Side-chain edits in a minibinder against a Deinococcus phage-related protein

The target is a phage-related protein from Deinococcus, possibly a single domain of it.

Target sequence: MSFRLHLARLPDRLDTPRPLLIDDFLAMAHAGKQTCLRAVVEMCADLHENGMASRYIKHLGGPLYELKKRASDGGARVYFFRYGQDFVLVHAECKTQDQADQHLLYEALNVIEALEGHQPVLETRR

Starting binder sequence: EEEEMYELIEELPEKIAALQAALEEYKKSRPLSPEEEEKVKNIEAILFFLKFFFSSKIEKYKFSKSTVKKLFELLYIALELFLQLRQ

The predicted pose of the binder on its target:
Amino acid sequence: MSFRLHLARLPDRLDTPRPLLIDDFLAMAHAGKQTCLRAVVEMCADLHENGMASRYIKHLGGPLYELKKRASDGGARVYFFRYGQDFVLVHAECKTQDQADQHLLYEALNVIEALEGHQPVLETRR
Amino acid sequence: EEEEMYELIEELPEKIAALQAALEEYKKSRPLSPEEEEKVKNIEAILFFLKFFFSSKIEKYKFSKSTVKKLFELLYIALELFLQLRQ
Repeated sequence: MSFRLHLARLPDRLDTPRPLLIDDFLAMAHAGKQTCLRAVVEMCADLHENGMASRYIKHLGGPLYELKKRASDGGARVYFFRYGQDFVLVHAECKTQDQADQHLLYEALNVIEALEGHQPVLETRR
Repeated sequence: EEEEMYELIEELPEKIAALQAALEEYKKSRPLSPEEEEKVKNIEAILFFLKFFFSSKIEKYKFSKSTVKKLFELLYIALELFLQLRQ
């Protein structure tokens, strides 16, 4: 059995909504963060196959979860939340060795604030 | 134009499959150095993400022009890496 994944996006007054994760993936690709790219893909595939039984999951608080895996380029993360039987992927990043708690907190606060006043715009079809 | 972008998004699965097939043929045709293996893995990661995007597990409905451009940018990155690998 496998689980559906959706890509989160937020309305923008100046632009058409776009899945946030695509921009993150492109940023890592342009920065040459190749091992983080592979880790993100591996983690998403594992979430797809195993759902909440995935080995990479950490609960960050409230509705927010992360997939976490160390890679040579840094700590790979994918931030997500549950949506019924499905999952919504919000952001991915490649954290550097400095391990800034401020970066993790900042990302979590940004995701939470982005969701607080908005519904994610989901693109789905079966 | 948006209709052209929509038609281009319909072509992406074929282009992804073509690049995947070419990569598989290259892998079978010769042993790879460690550097070449890393490039292959990077190409495969991008192709897997693109294929994952078009599977029934991540559905698309109707993509904005900017989304389509970004998907093609990812494909072109994979293609460029493959051309470098073949040189």

All structures and binding outcomes here are computed predictions, not laboratory measurements.

The first mutant carries p.Glu73Asp and p.Leu74Met in the binder's fourth helix. Relative to the starting design, which is the current lead, the pair is predicted to disfavor complex formation. Originally both residues lie against target Leu26, and Leu74 also meets Phe25. A shorter acid and a more flexible chain may cover this hydrophobic patch less well, but the mutant has no reliable placement on the target to confirm it.

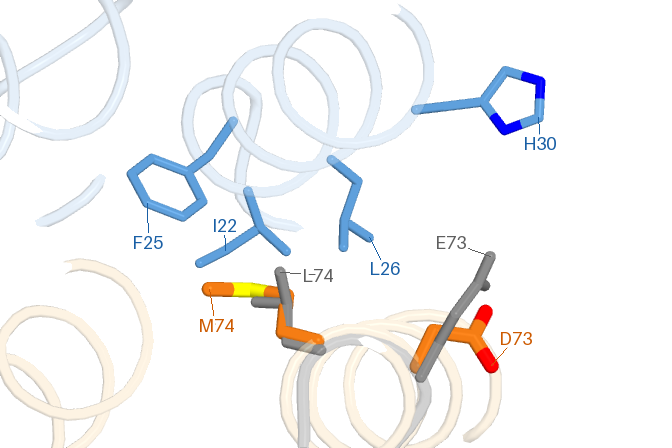
Binder edits p.Leu74Met and p.Glu73Asp near target Phe25 and Leu26, with old side chains gray, new ones orange and target residues blue. Each close-up shows one of several predicted models, with close polar atoms joined by dashes; the text counts only contacts that most of the models share.

Next come p.Glu38Met and p.Ala45Leu in the second helix. Here the edits lower predicted binding. In the lead, binder Glu38 forms a salt bridge with target Arg38, and Ala45 rests against the same arginine. Methionine cannot pair with that charge, and leucine needs more room than alanine. Either could matter, as the new contacts are uncertain.

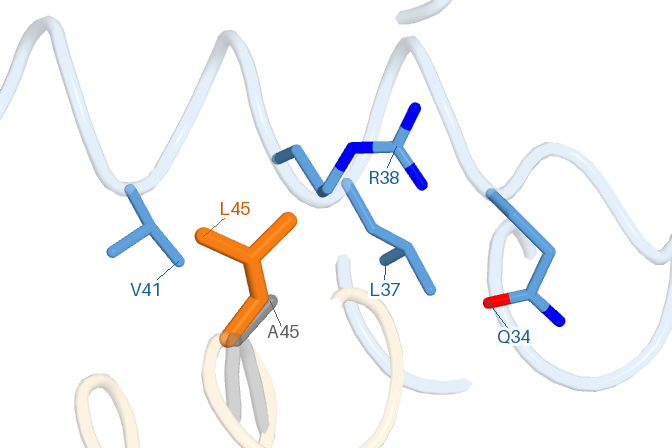
Edit p.Ala45Leu, overlaid on the earlier design's pose, near target Leu37, Arg38 and Val41.

By the model's reckoning, the mutant with p.Glu38Tyr and p.Ile58Met is a weaker binder than the current lead. It again gives up the acid facing target Arg38, while replacing a third-helix isoleucine that touches target Leu5 and Leu7. No dependable pose emerges, and the lost charge pair is only a plausible cause.

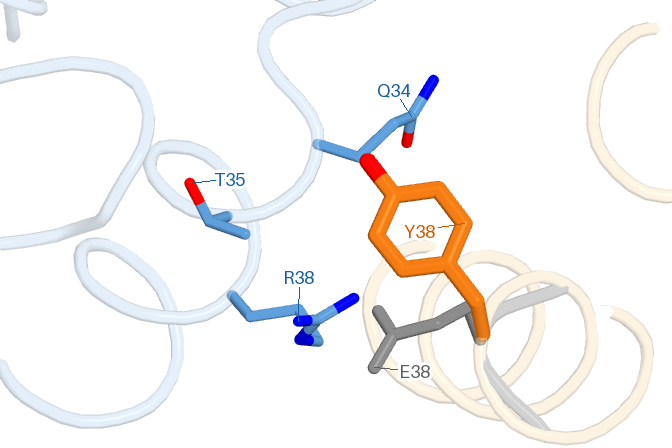
Edit p.Glu38Tyr, overlaid on the earlier design's pose, near target Gln34, Thr35 and Arg38.

It would seem that p.Ala45Glu with p.Lys60Arg leaves predicted affinity lower. Binder Lys60, in the third helix, has no consistent target contact to lose. Glutamate at 45 might be expected to complement target Arg38, but the model finds no convincing arrangement, perhaps because the site suits a smaller residue.

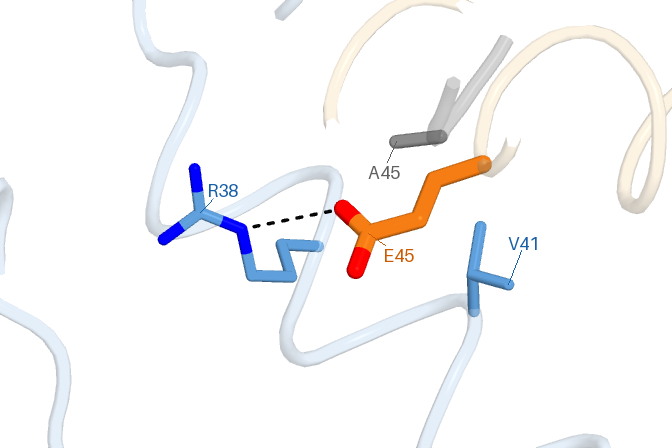
Edit p.Ala45Glu near target Arg38 and Val41.

With p.Asn42Ile and p.Lys70Ala, the binder's predicted hold loosens. In the lead, second-helix Asn42 touches target Gln34 and hydrogen-bonds to Arg38. Fourth-helix Lys70 lies along target Arg18, Ile22, Asp23 and Leu26 and forms a salt bridge with Asp23. Alanine removes a like charge near Arg18, but neither new side chain can keep the polar bonds, which may outweigh that relief. The mutant's pose is unresolved.

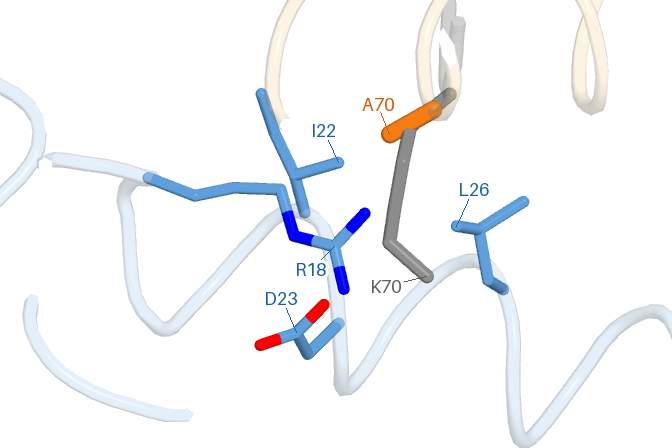
Edit p.Lys70Ala near target Arg18, Ile22, Asp23 and Leu26.

The mutant with p.Ile58Tyr and p.Ser66Trp engages the target about as strongly as the current lead, according to the prediction. Large aromatics replace the isoleucine against target Leu5 and Leu7 and the fourth-helix serine that hydrogen-bonds to target Arg18. Without a trustworthy pose, contacts cannot explain the tie, and the lead is retained.

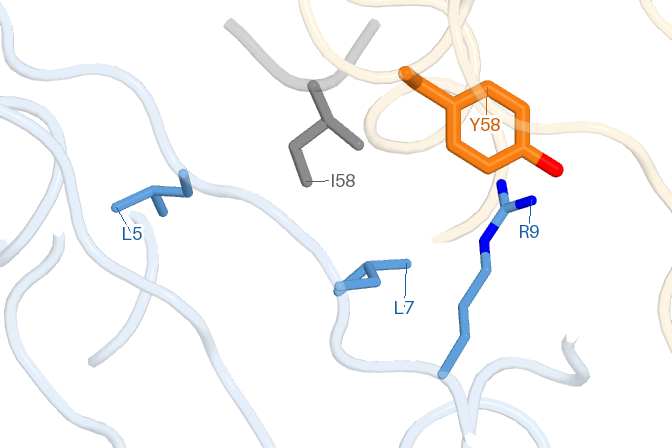
Edit p.Ile58Tyr near target Leu5, Leu7 and Arg9.

Relative to the current lead, p.Ala45Met with p.Ser64Ala seems to disfavor the modelled complex. Binder Ser64 is a loop residue touching target Thr16, and alanine removes its hydroxyl. Methionine again enlarges the side chain facing target Arg38. Crowding is possible, though the placement is too uncertain to show it.

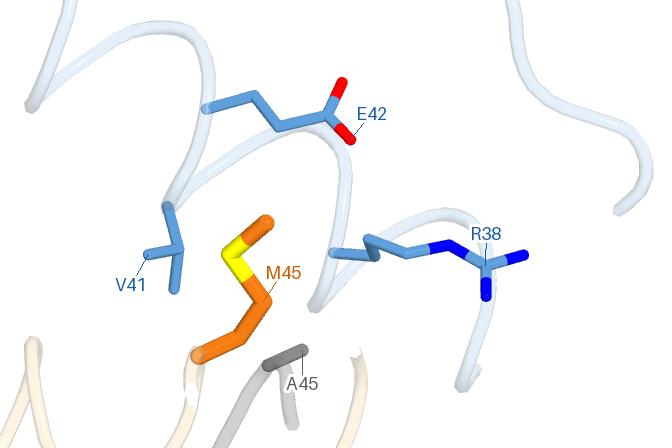
Edit p.Ala45Met near target Arg38, Val41 and Glu42.

The next edits are p.Ser66Glu and p.Thr67Glu in the fourth helix. Here the pair raises predicted binding and is carried forward. Thr67 only grazes target Arg18, Pro19 and Ile22, whereas Glu67 forms a salt bridge with Arg9 and rests on Pro19. Glu66 gives up the serine's hydrogen bond to target Arg18 and finds no stable partner, while binder Lys70 no longer sits close to that arginine's like charge. A long acid appears to suit this basic patch, although neither edit is tested alone.

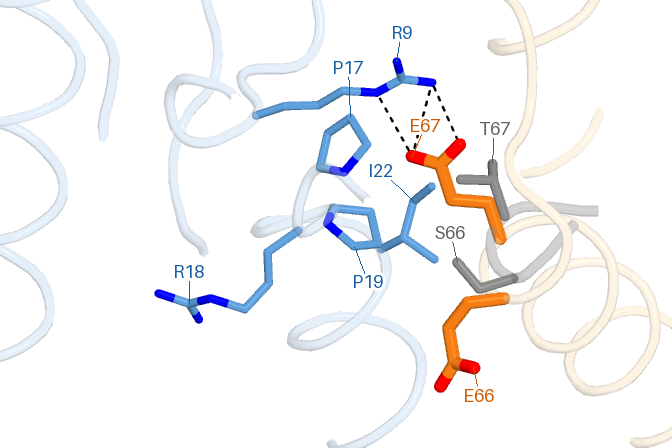
Edits p.Thr67Glu and p.Ser66Glu near target Arg9, Arg18, Pro19 and Ile22.

By the model's reckoning, adding p.Ile58Glu and p.Leu74Ile makes a stronger binder, which becomes the current lead. Position 58 trades contact with target Leu7 for a salt bridge to Arg126, and Ile74 keeps the leucine's partners, target Phe25 and Leu26. The binder also shifts: its Phe48, Phe52 and Leu71 gain contact with target Ala45, His48 and Ile22, respectively, while its Phe53 leaves Ile22 and its Lys57 leaves His48. The benefit may come from this reseating as much as from the new charge pair.

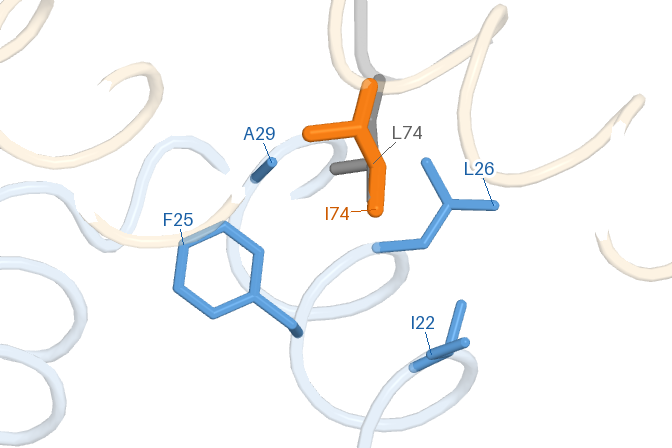
Edit p.Leu74Ile near target Ile22, Phe25, Leu26 and Ala29.

It would seem that p.Glu73Tyr with p.Leu81Glu leaves predicted affinity much lower. Both lie in the fourth helix, where Glu73 rests on target Leu26 and Leu81 just brushes Gln34. One edit adds a bulky ring and the other puts a charge in place of a hydrophobic group. No credible pose results, and the old contacts do not explain so large a loss.

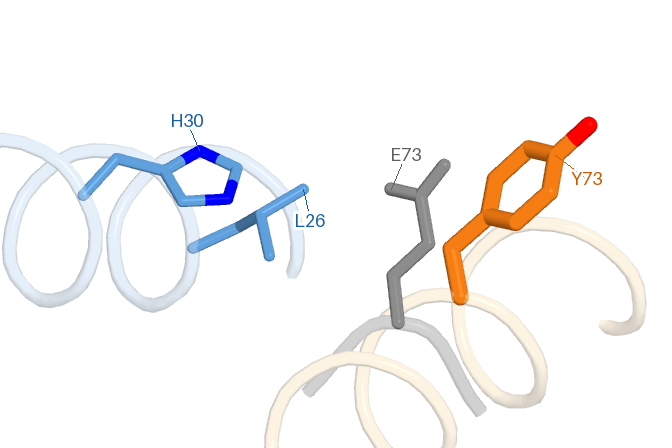
Edit p.Glu73Tyr near target Leu26 and His30.

With p.Glu58Ala, p.Glu59Lys and p.Tyr61Phe, all in the third helix, the predicted hold loosens sharply. In the lead, Glu58 pairs with target Arg126, Glu59 skims Glu123, and Tyr61 both touches and hydrogen-bonds to Arg9. The edits remove the groups behind these polar bonds and make the helix more positive. That may suit the target's arginines poorly, but the pose is uncertain and no single edit can be blamed.

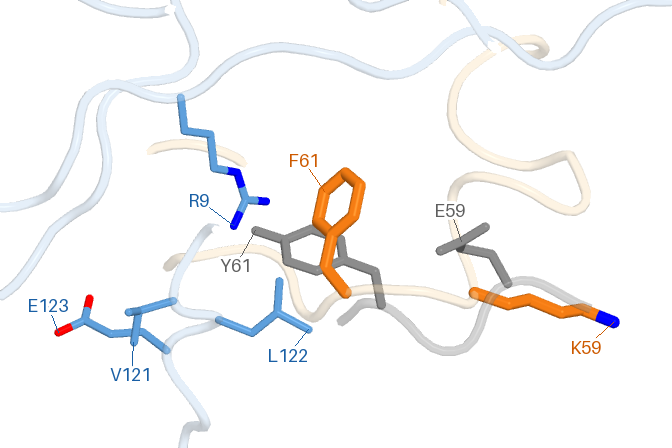
Edits p.Tyr61Phe and p.Glu59Lys near target Arg9, Val121, Leu122 and Glu123.

The mutant with p.Ala45Met, p.Phe54Gly and p.Ser64Gln is predicted to engage the target far less strongly than the current lead. Met45 adds target Val41 to the alanine's contact with Arg38, and Gln64 settles against Arg9, which the serine hardly reaches. However, binder Lys41 now brings its charge close to target Arg38, and binder Ile77 loses target His30. Loop position 54 has no lasting target contact in either form, but glycine there could loosen the binder's own fold. Added contacts need not improve the whole.

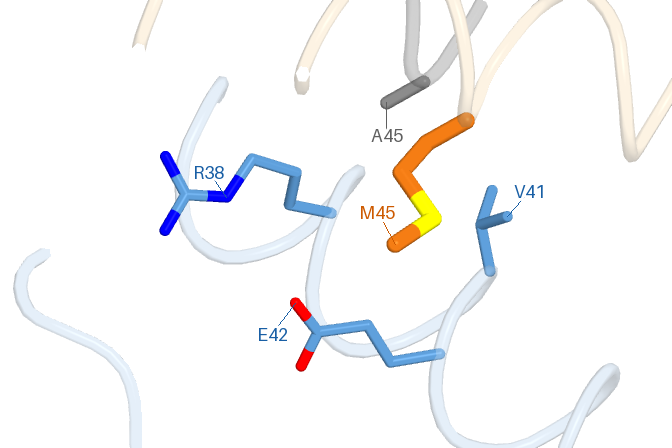
Edit p.Ala45Met near target Arg38, Val41 and Glu42.

Relative to the current lead, p.Ile9Gln with p.Lys41Glu seems to strongly disfavor the modelled complex. Binder Lys41 lies against target Arg38, so an acid there looks attractive on charge alone, yet no reliable pose is found. Ile9, in the first helix, has no regular target contact, and a polar replacement might disturb the binder's internal packing. The contacts leave the cause open.

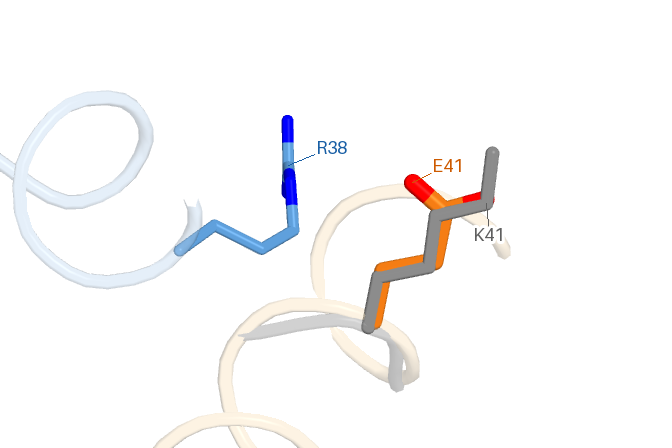
Edit p.Lys41Glu near target Arg38.

Another mutant combines p.Asn42Thr, p.Ile46Met and p.Tyr61Phe. Here the edits raise predicted binding, and all three enter the current lead. Thr42 keeps the asparagine's contact with target Gln34 and hydrogen bond to Arg38, and adds a hydrogen bond to Gln34. Met46, also in the second helix, retains target Phe25 and extends to Leu37. Phe61 loses the tyrosine's hold on target Arg9, so that interaction appears dispensable here. The gain plausibly comes from the second helix, though the edits are not separated.

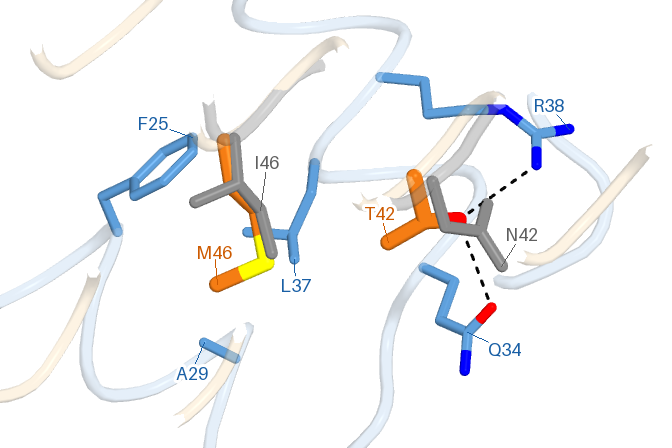
Edits p.Asn42Thr and p.Ile46Met near target Phe25, Gln34, Leu37 and Arg38.

By the model's reckoning, the mutant with p.Phe49Tyr and p.Glu67Asp is a far weaker binder than the current lead. Second-helix Phe49 sits on target Ile22 and Phe25, a nonpolar surface where a hydroxyl may find no partner. Aspartate keeps the charge of Glu67 but may be too short to pair with target Arg9 while touching Pro19. Both ideas remain inferences, since the mutant cannot be placed with confidence.

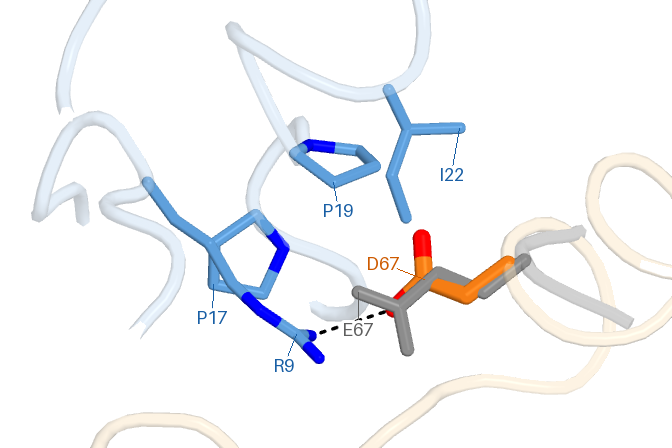
Edit p.Glu67Asp near target Arg9, Pro19 and Ile22.

It would seem that p.Phe49Leu with p.Glu67Gln leaves predicted affinity much lower. Leu49 keeps target Phe25 but loses Ile22. Neutral Gln67 touches Ile22 in place of Arg9 and Pro19, and the salt bridge is gone. Binder Met46 loses target Leu37, and binder Glu58 approaches the like charge of target Asp86. New hydrogen bonds from binder Ser56 and Lys60 to target His6 and Tyr83, respectively, apparently fail to compensate. Positions 49 and 67 again change together, so their shares are unknown.

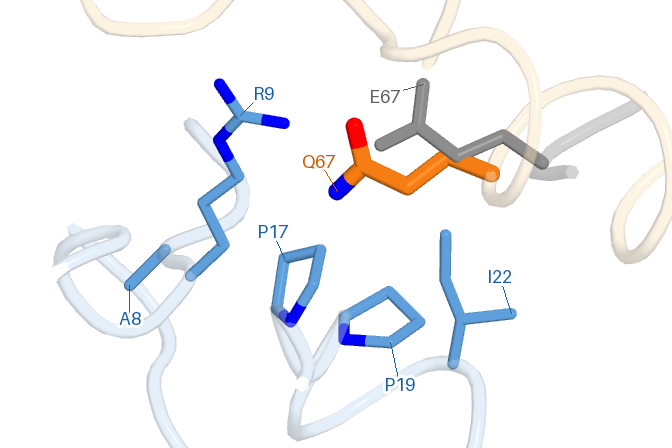
Edit p.Glu67Gln near target Arg9, Pro19 and Ile22.

The best design overall carries p.Asn42Thr, p.Ile46Met, p.Ile58Glu, p.Tyr61Phe, p.Ser66Glu, p.Thr67Glu and p.Leu74Ile. It is predicted to bind far better than the start, with a confidently modelled interface.

Final binder sequence: EEEEMYELIEELPEKIAALQAALEEYKKSRPLSPEEEEKVKTIEAMLFFLKFFFSSKEEKFKFSKEEVKKLFEILYIALELFLQLRQ

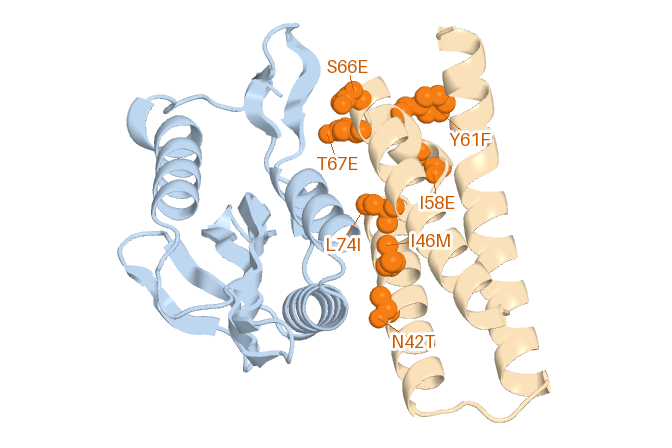
The final complex, with the target pale blue, the binder pale orange and side chains that differ from the start as orange spheres.

The predictions favor a hydrophobic center presented by the binder's second and fourth helices. Binder Met46, Phe49 and Ile74 gather on target Phe25, with Leu37, Ile22 and Leu26 alongside. Binder Phe48, Phe52 and Phe53 cover target Val41, Ala45, Leu5, His48 and Leu7, while binder Ile77 meets target Ala29 and His30.

Around this center, the favored side chains match the target's charges. Binder glutamates at 38 and 67 pair with target Arg38 and Arg9, and binder Lys70 pairs with target Asp23. A small hydrogen-bonding residue at binder position 42 serves target Gln34 and Arg38. Binder Lys41 and Glu73 contribute packing against target Arg38 and Leu26. Glutamate at binder position 58 accompanies a gain, but its salt bridge is not among the final design's main contacts.

The predictions argue against enlarging binder Ala45, removing the charges at 38, 67 or 70, shortening Glu67, and replacing Lys41, Phe49 or Glu73. Because every mutant combines edits, these cautions are firmer for the combinations tried than for any single position.